Biochemist: Our target is a resolvase/invertase-type recombinase catalytic domain-containing protein from Sphingobium, perhaps only one domain of it. The site is awkward. Hydrophobic side chains (V5, M16, L17, V19, V58) lie on strands among charged ones: K3, R51 and K60 are basic, E14 and E15 acidic. How does a binder bury grease there without stranding a charge?

Structural biologist: It has to match both, and it can also hydrogen-bond to the backbone of the strands. One caution: every pose here is computed, and each verdict on binding comes from how a structure prediction model scores that variant's interface, not from an experiment. Whether any of these designs really binds is unknown.

Biochemist: Here is the target sequence: MIKLVIYCRIAGQEEMLGVHEFDFPPRAGETVQIERHGEQLRLHIDRVEHRVDKLGHVPKLKCSRLADG
And the nanobody we start from, the first incumbent: EVQLVESGGGLVQPGGSLRLSCAASGRISDNYVMAWFRQAPGQEREFVAGIIIEFNEPLYADSVRGRFTNSRDNSKNTLYLQMNSLRAEDTAVYYCAAANAYRFTNRGSTEGIDYWGQGTLVTVSS

Co-folded model of the target and the binder:
Amino acid sequence: MIKLVIYCRIAGQEEMLGVHEFDFPPRAGETVQIERHGEQLRLHIDRVEHRVDKLGHVPKLKCSRLADG
Amino acid sequence: EVQLVESGGGLVQPGGSLRLSCAASGRISDNYVMAWFRQAPGQEREFVAGIIIEFNEPLYADSVRGRFTNSRDNSKNTLYLQMNSLRAEDTAVYYCAAANAYRFTNRGSTEGIDYWGQGTLVTVSS
Repeated sequence: MIKLVIYCRIAGQEEMLGVHEFDFPPRAGETVQIERHGEQLRLHIDRVEHRVDKLGHVPKLKCSRLADG
Repeated sequence: EVQLVESGGGLVQPGGSLRLSCAASGRISDNYVMAWFRQAPGQEREFVAGIIIEFNEPLYADSVRGRFTNSRDNSKNTLYLQMNSLRAEDTAVYYCAAANAYRFTNRGSTEGIDYWGQGTLVTVSS
């Protein structure tokens, strides 16, 4: 179980798409589908960023939205 | 339940600075985001800045990045917004908000916000 934050650039702006839990570490190049406000979003993971400091570890996915059609 | 009370709004000249405070009446769970939204006349509320509490992770709208600094006093349950290099377009009512981090997104929509403050007016004018 891995908690991380998903970010996605949508319409030229970076949006935080929530905190999510994974059974396996997601990797750059993979896709992830999430539900937000009743809408399914398909995301490409462009990179995984890690913030590590004295307060702890914050893994983050930096994503792009994939077209549904 | 939690009540959020904002303070620190006022009139300031362009290029000036102002610090907003948001005091919460109860404990905010670690699985929440505390955030600032603003609403200019005739506009929808828009996200300004926030903190994912569990991670102490800051969030900023692109329009304020580098000018506004979000911070939180963990012992006092208070969220702060330091606003520097203020511009006329920053004029708005600023609202404190809190939402579950698993449902929160910071784009445009306020559908998932659990708690709102009453707002504090910031006017940037010559």

Structural biologist: I number both chains sequentially from the first residue shown, not by an antibody scheme. CDR2 and CDR3 make nearly all the contacts.

Biochemist: The first substitution is F55→I, in CDR2. What happens?

Structural biologist: It is predicted to impair binding severely, so the incumbent stays. F55 lies against the target's K3, V5, V19 and V58, and its backbone hydrogen-bonds to R51. With I55 the model finds no placement it trusts. Isoleucine is greasy too, but smaller and not aromatic, so it probably fills this patch less well.

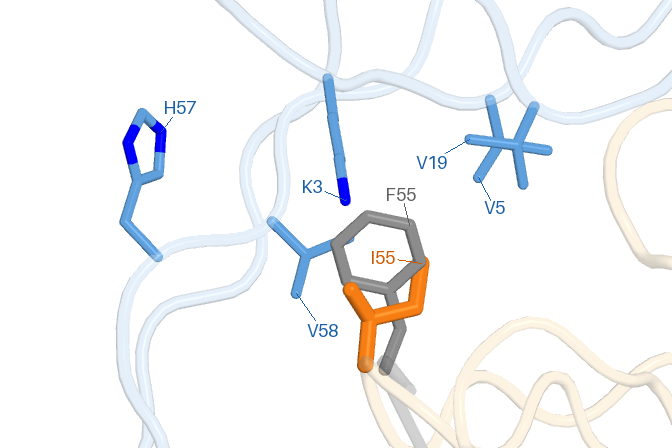
The F55→I substitution, old side chain in gray and new one in orange, with target residues K3, V5, V19, H57 and V58 in blue. Throughout, dashed lines are the polar contacts of just the one model drawn; the text counts only contacts that most of the models share.

Biochemist: Next come V33→F in CDR1 plus F104→L and N106→Y in CDR3.

Structural biologist: Predicted binding is much weaker, and the incumbent is kept. V33 only grazes M16. F104 packs on M16 and makes backbone hydrogen bonds to G18 and R36, while N106 pairs with the backbone of M16 through both its own backbone and its side chain. The variant has no reliable pose, and three changes at once leave the culprit unidentified.

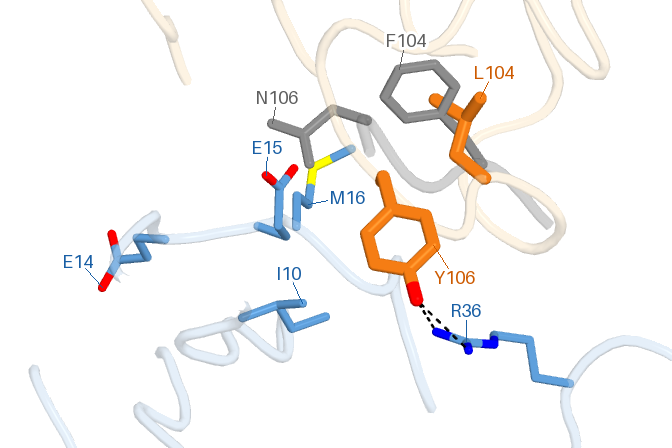
The N106→Y and F104→L substitutions, with target residues I10, E14, E15, M16 and R36.

Biochemist: Then E57→P and L59→E in CDR2, with Y102→R in CDR3.

Structural biologist: This combination is computed to be highly unfavorable, so nothing carries forward. E57 forms salt bridges with R51 and K60 and a hydrogen bond to Y7. L59 packs on Y7 and M16, and Y102 covers V19 and reaches E21. Proline cannot replace the charge of E57, a plausible contributor, but the round does not separate the three.

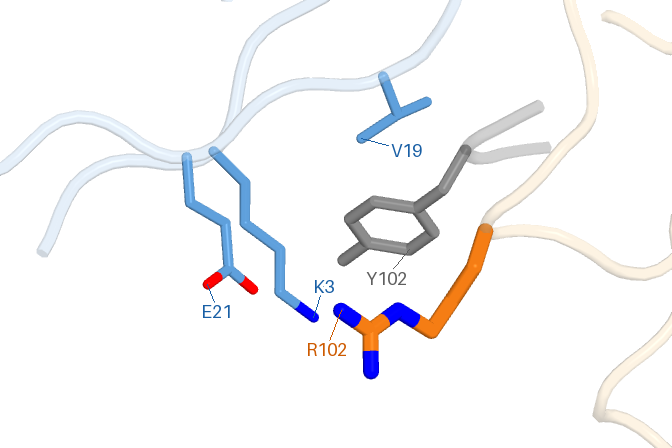
The Y102→R substitution, laid onto the earlier design's pose, with target residues K3, V19 and E21.

Biochemist: What about I52→Q in CDR2 with Y102→L and R107→L in CDR3?

Structural biologist: The modelled interaction gets far weaker, and the incumbent holds. I52 sits on V5 and M16, Y102 on V19 and E21, and R107 against E15. Glutamine puts a polar group on a hydrophobic patch, and leucine takes a positive charge away from an acidic residue. Either could hurt, though with no dependable pose we can't tell which does.

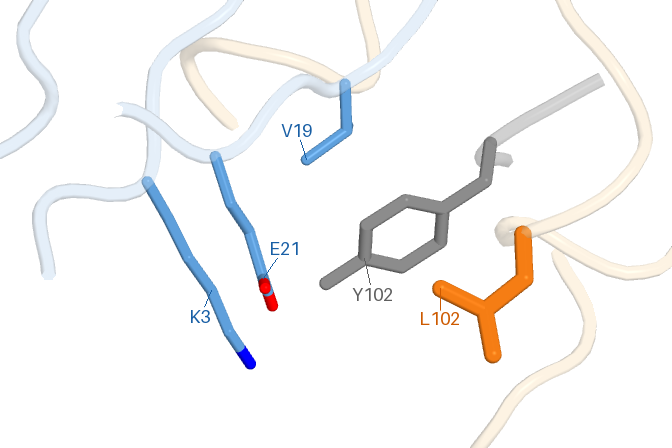
The Y102→L substitution, laid onto the earlier design's pose, with target residues K3, V19 and E21.

Biochemist: Now a single substitution in CDR3, N106→T.

Structural biologist: This one is predicted to improve binding, and it becomes the new incumbent. T106 keeps both hydrogen bonds to the M16 backbone, one from its backbone and one from its side chain, and adds one to E15. It gives up N106's packing on M16. Nearby, I52 now also touches V19, and the backbone of R107 bonds to E15. Threonine is compact yet still has a hydroxyl, which may be why it suits this polar spot.

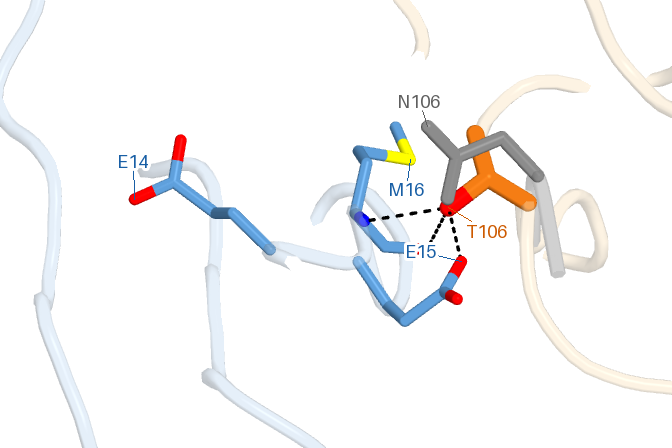
The N106→T substitution, with target residues E14, E15 and M16.

Biochemist: On that background, R103→D, T106→I and R107→N, all in CDR3.

Structural biologist: Together they are expected to hurt, so T106 and its neighbors stay. I106 packs on M16 but loses all of T106's hydrogen bonds. N107 gains one to Q13 and keeps E15, but drops I10. D103, at a position that had no steady contact, now bonds to H37 through its backbone. The lost polar contacts at 106 are a likely cost, not an isolated one.

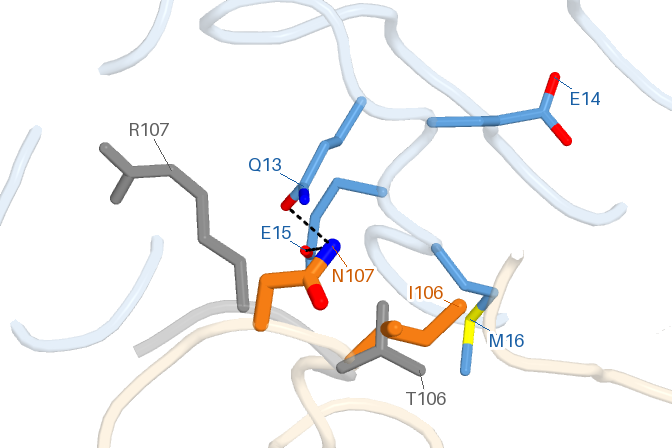
The R107→N and T106→I substitutions, with the old binder laid onto the new pose and target residues Q13, E14, E15 and M16.

Biochemist: P58→L, alone, in CDR2?

Structural biologist: Predicted binding is essentially unchanged, and the incumbent remains. P58 lies at the margin, brushing Y7 and R51, and L58 has no lasting contact at all. With so little at stake, a neutral result is unsurprising.

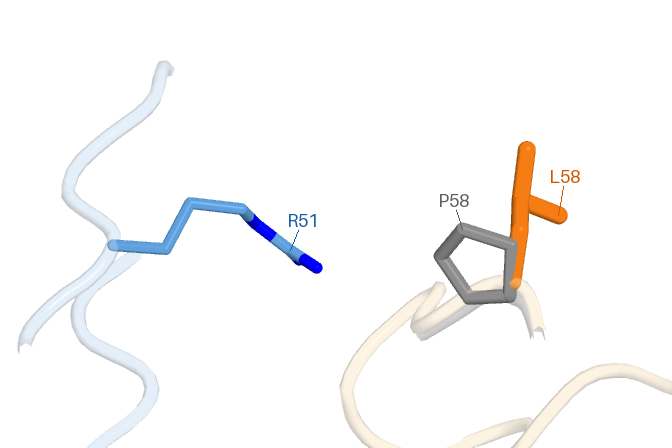
The P58→L substitution, with target residue R51.

Biochemist: The next round joins L59→D in CDR2 to Y102→M and T105→F in CDR3.

Structural biologist: The modelled interaction gets weaker, so the set is dropped. D59 stays near M16 but leaves Y7, and M102 loses its hold on E21. F105 spreads over L17, R36 and H37 but gives up T105's hydrogen bond to the M16 backbone. T106 also loses its bond to E15. An acid in place of leucine beside M16 looks like a poor match, though the blame may be shared.

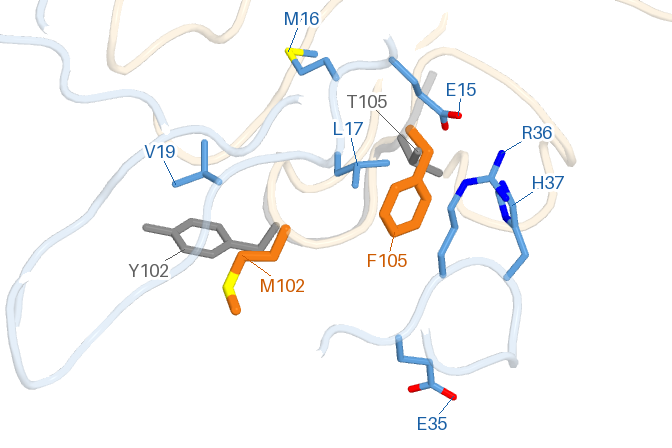
The T105→F and Y102→M substitutions, with target residues E15, M16, L17, V19, E35, R36 and H37.

Biochemist: And T106→P by itself?

Structural biologist: It is predicted to impair binding drastically, and T106 is retained. The threonine's hydrogen bonds to M16 and E15 have no counterpart in a trustworthy pose. Proline lacks both the hydroxyl and the backbone N–H, so it probably cannot make the same set of bonds.

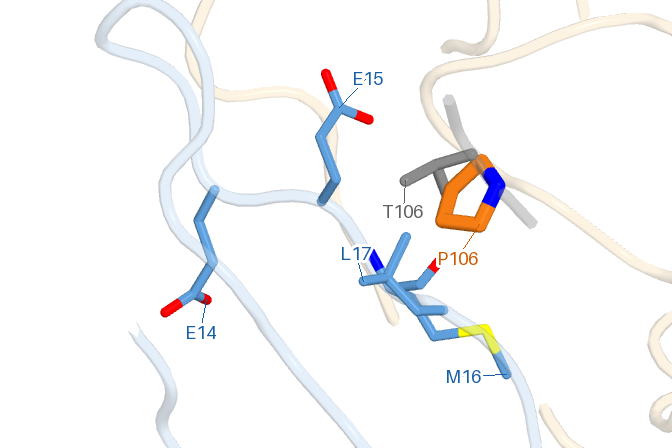
The T106→P substitution, laid onto the earlier design's pose, with target residues E14, E15, M16 and L17.

Biochemist: Consider L59→I in CDR2 with Y102→V and R103→G in CDR3.

Structural biologist: Computed to be very unfavorable; the incumbent survives. I59 keeps M16 but not Y7, and V102 merely skims G18, V19 and H20. Position 103 has no steady contact before or after. T106 loses its bond to E15, and R107 loses I10 and its backbone bond to E15. Those losses are modest, so the contacts don't fully account for so large a drop.

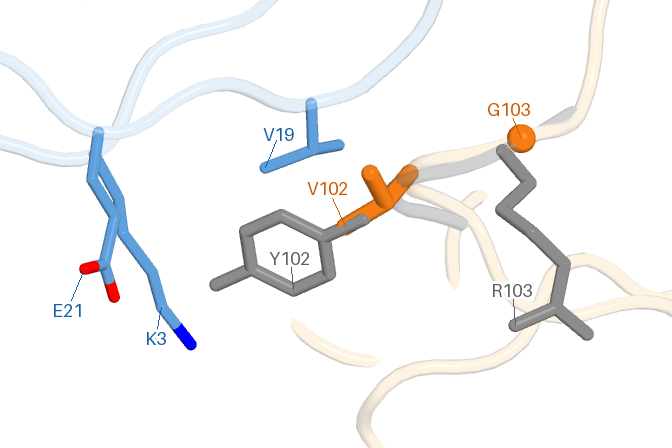
The Y102→V and R103→G substitutions, with target residues K3, V19 and E21.

Biochemist: I52→K and L59→F in CDR2, plus S109→D in CDR3?

Structural biologist: Much weaker predicted binding again, so all three are set aside. I52 rests on V5, M16 and V19, and L59 on Y7 and M16, while S109 only grazes H37. No credible pose emerges. Placing lysine's charge on I52's hydrophobic patch is a reasonable suspect, but not a proven one.

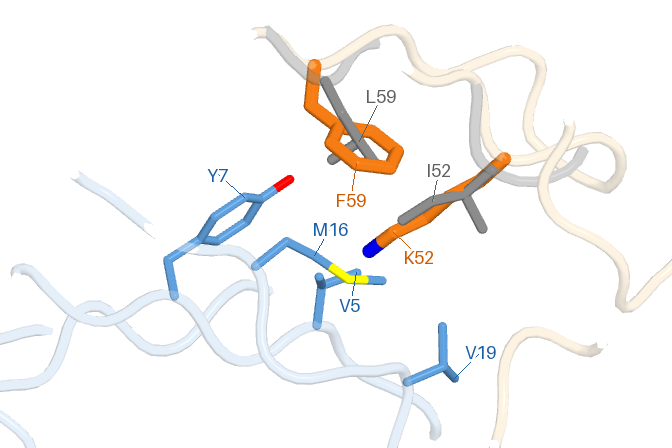
The I52→K and L59→F substitutions, laid onto the earlier design's pose, with target residues V5, Y7, M16 and V19.

Biochemist: Now E54→W and P58→L in CDR2 with T106→A in CDR3.

Structural biologist: These are expected to hurt badly, and the incumbent stands. W54 still lies on K3 but gives up E54's salt bridge. A106 keeps the backbone pairing with M16 but loses the side-chain bonds to M16 and E15. P58→L was neutral alone, so suspicion falls on the other two, which this round doesn't separate.

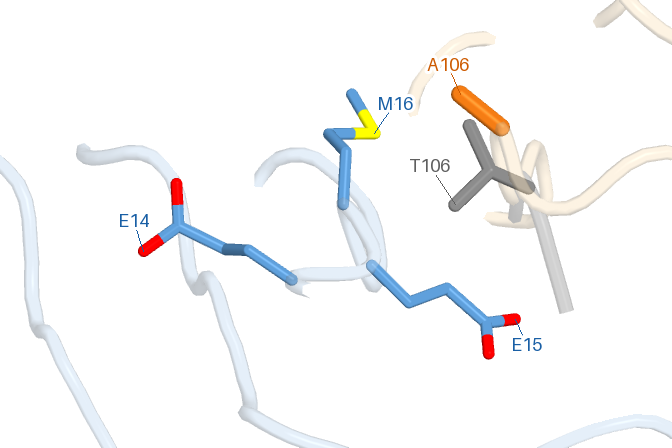
The T106→A substitution, with target residues E14, E15 and M16.

Biochemist: F55→Y in CDR2, Y102→F and T105→L in CDR3?

Structural biologist: The modelled interaction collapses, so none is adopted. Tyrosine keeps the aromatic ring of F55 but brings a hydroxyl to a largely hydrophobic pocket. F102 lacks the hydroxyl that Y102 has for E21, and L105 cannot make T105's hydrogen bond to the M16 backbone. Without a reliable pose, the cause stays open.

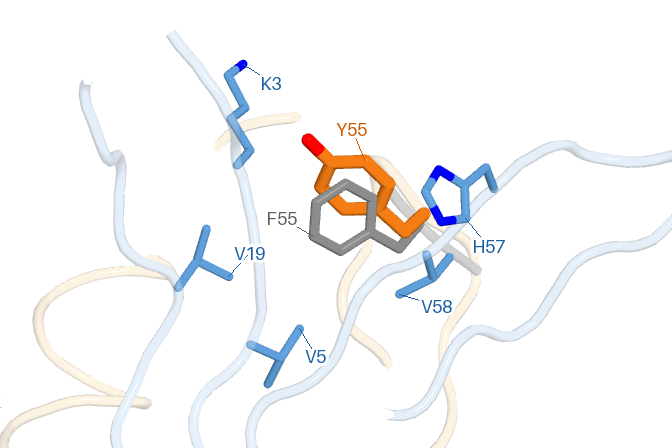
The F55→Y substitution, laid onto the earlier design's pose, with target residues K3, V5, V19, H57 and V58.

Biochemist: Next, N56→R in CDR2 together with Y102→S and E111→K in CDR3.

Structural biologist: Predicted binding is stronger, and this trio becomes the new incumbent. R56 packs on L55, which N56 only brushed. S102 surrenders Y102's packing on V19 and its bond to E21, while K111 touches nothing steadily, as E111 did. Elsewhere, T105 and the backbone of S109 bond to H37, and R107 reaches Q13, though T106 and R107 lose their bonds to E15. The contacts don't show which substitution helps.

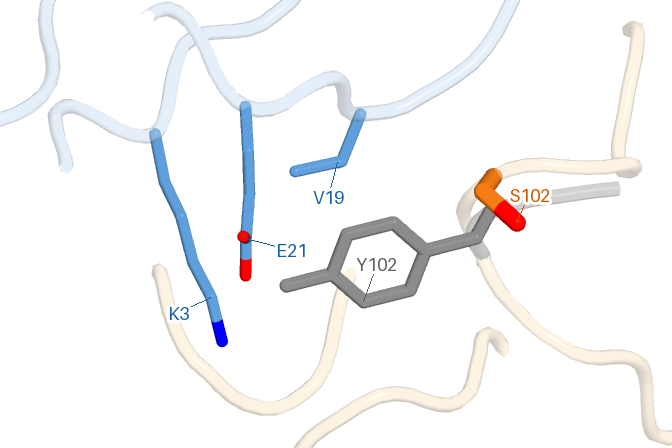
The Y102→S substitution, with target residues K3, V19 and E21.

Biochemist: From there, E54→Q in CDR2 with F104→L and T106→M in CDR3.

Structural biologist: The trio is predicted to impair binding greatly, and the incumbent stays. Q54 is neutral, so the salt bridge to K3 goes. L104 still packs on M16 but swaps its backbone bond from G18 to R36. M106 packs on E15 and M16 but loses T106's paired bonds to M16. Each is a plausible cost, and none is isolated.

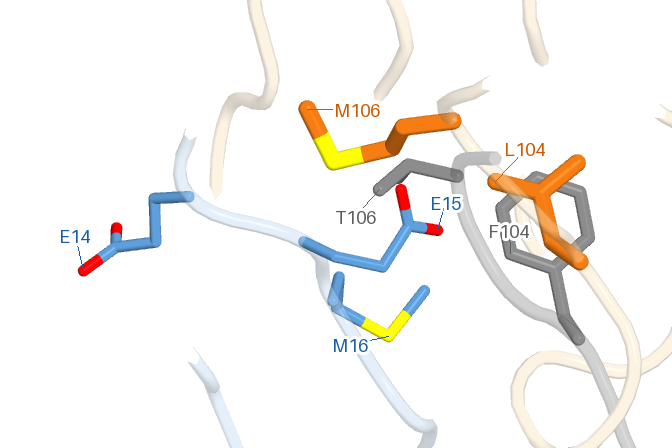
The T106→M and F104→L substitutions, with target residues E14, E15 and M16.

Biochemist: And T105→S alone?

Structural biologist: No real change is predicted, so T105 remains. S105 lets go of L17, R36 and H37 but hydrogen-bonds to the backbone of M16, and T106 regains E15. Serine keeps a hydroxyl, so polar contacts may simply be traded here.

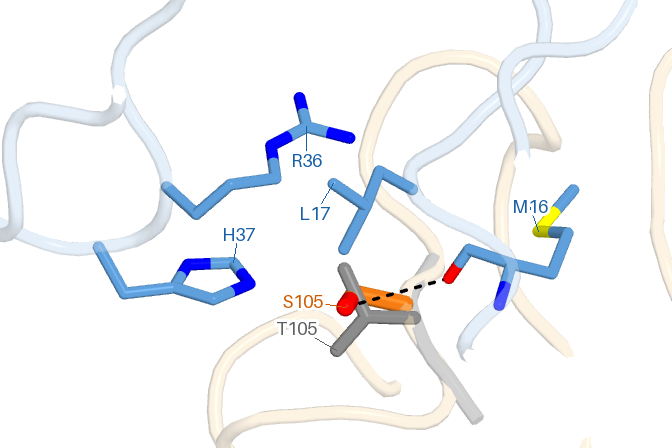
The T105→S substitution, with target residues M16, L17, R36 and H37.

Biochemist: L59→R in CDR2, with A101→P and T105→W in CDR3?

Structural biologist: Far weaker predicted binding, and the incumbent is untouched. L59 packs on Y7 and M16, A101 pairs backbone to backbone with V19, and T105 covers L17 and R36. Proline has no N–H to offer in such pairing, which may matter, but the model gives no firm pose to judge by.

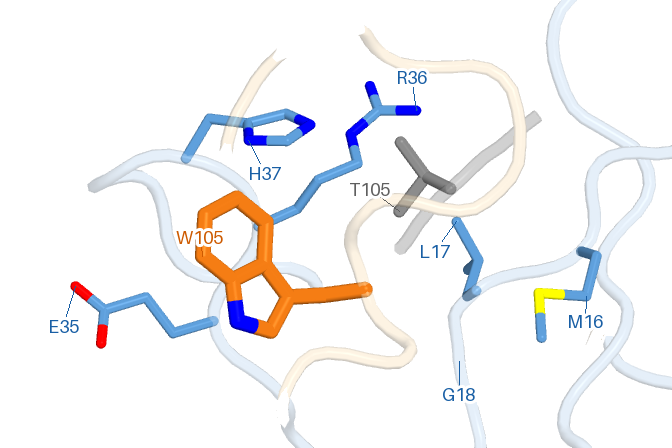
The T105→W substitution, laid onto the earlier design's pose, with target residues M16, L17, G18, E35, R36 and H37.

Biochemist: Back to CDR2 with F55→D alone.

Structural biologist: It is computed to be strongly unfavorable, so F55 stays. Its contacts with K3, V5, V19 and V58 have no dependable replacement. Aspartate is small and charged, and even with K3 nearby it probably suits the three valines poorly.

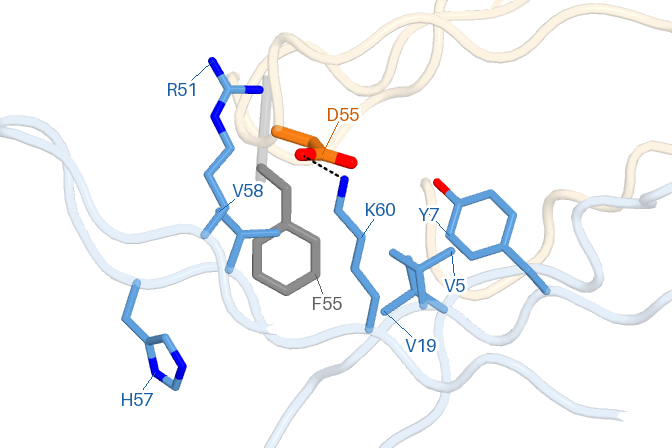
The F55→D substitution, with target residues V5, Y7, V19, R51, H57, V58 and K60.

Biochemist: And S109→D on its own, in CDR3?

Structural biologist: Predicted binding barely moves, and S109 is kept. D109 still packs on H37 but loses the backbone bond to it, while T106 regains E15. The earlier failure containing this substitution therefore probably owes more to its partners, though it was tried on a different background.

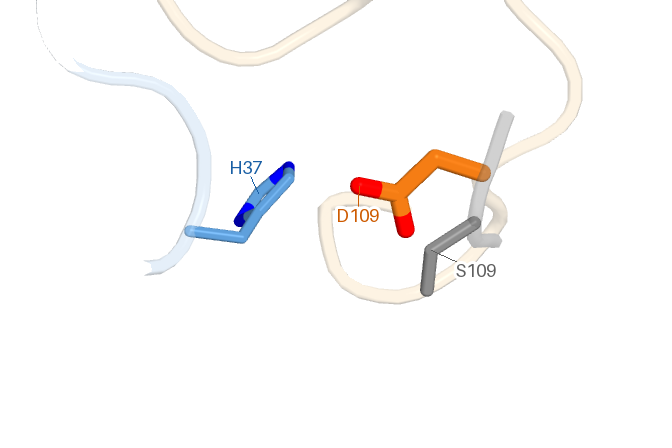
The S109→D substitution, with target residue H37.

Biochemist: So which design stands at the end?

Structural biologist: The one carrying N56→R, Y102→S, N106→T and E111→K. Its predicted binding is much stronger than the starting design's, though the model is only moderately confident in the interface. Final sequence: EVQLVESGGGLVQPGGSLRLSCAASGRISDNYVMAWFRQAPGQEREFVAGIIIEFREPLYADSVRGRFTNSRDNSKNTLYLQMNSLRAEDTAVYYCAAANASRFTTRGSTKGIDYWGQGTLVTVSS

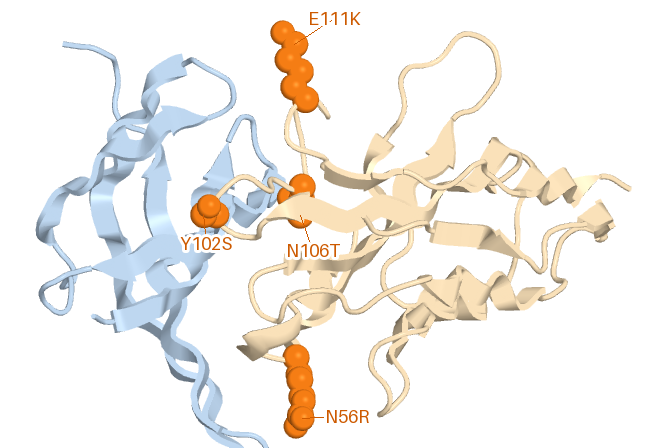
The whole final complex, with the target in pale blue, the binder in pale orange and the side chains that differ from the start as orange spheres.

Biochemist: What does this target want from a binder, then?

Structural biologist: The predictions most clearly favor phenylalanine at 55, against K3 and the valines: isoleucine and aspartate each fail alone, and tyrosine fails in company. They also favor threonine at 106, small and able to hydrogen-bond to M16. Proline fails there alone, and alanine, isoleucine and methionine appear only in losing sets.

Biochemist: And the rest of the interface?

Structural biologist: There the evidence is softer, because the changes came bundled. It is consistent with keeping I52 and L59 as grease around M16, F104 on M16, and acids at E54 and E57 facing K3, R51 and K60. A101 pairs with V19, and R107 sits beside E15. Every replacement tried at these positions belongs to a losing set.

Biochemist: Where is there freedom?

Structural biologist: Positions 58 and 109 tolerate the single changes tried, and 105 accepts serine, while its bulkier replacements appear only in losing sets. Y102 seems dispensable, since serine there is part of an improved trio. R56 and K111 arrive in that same trio, so their separate value is unknown. What the predictions advise against is charge on the hydrophobic patch at 55, and proline at 106, where the binder must bond to the strand.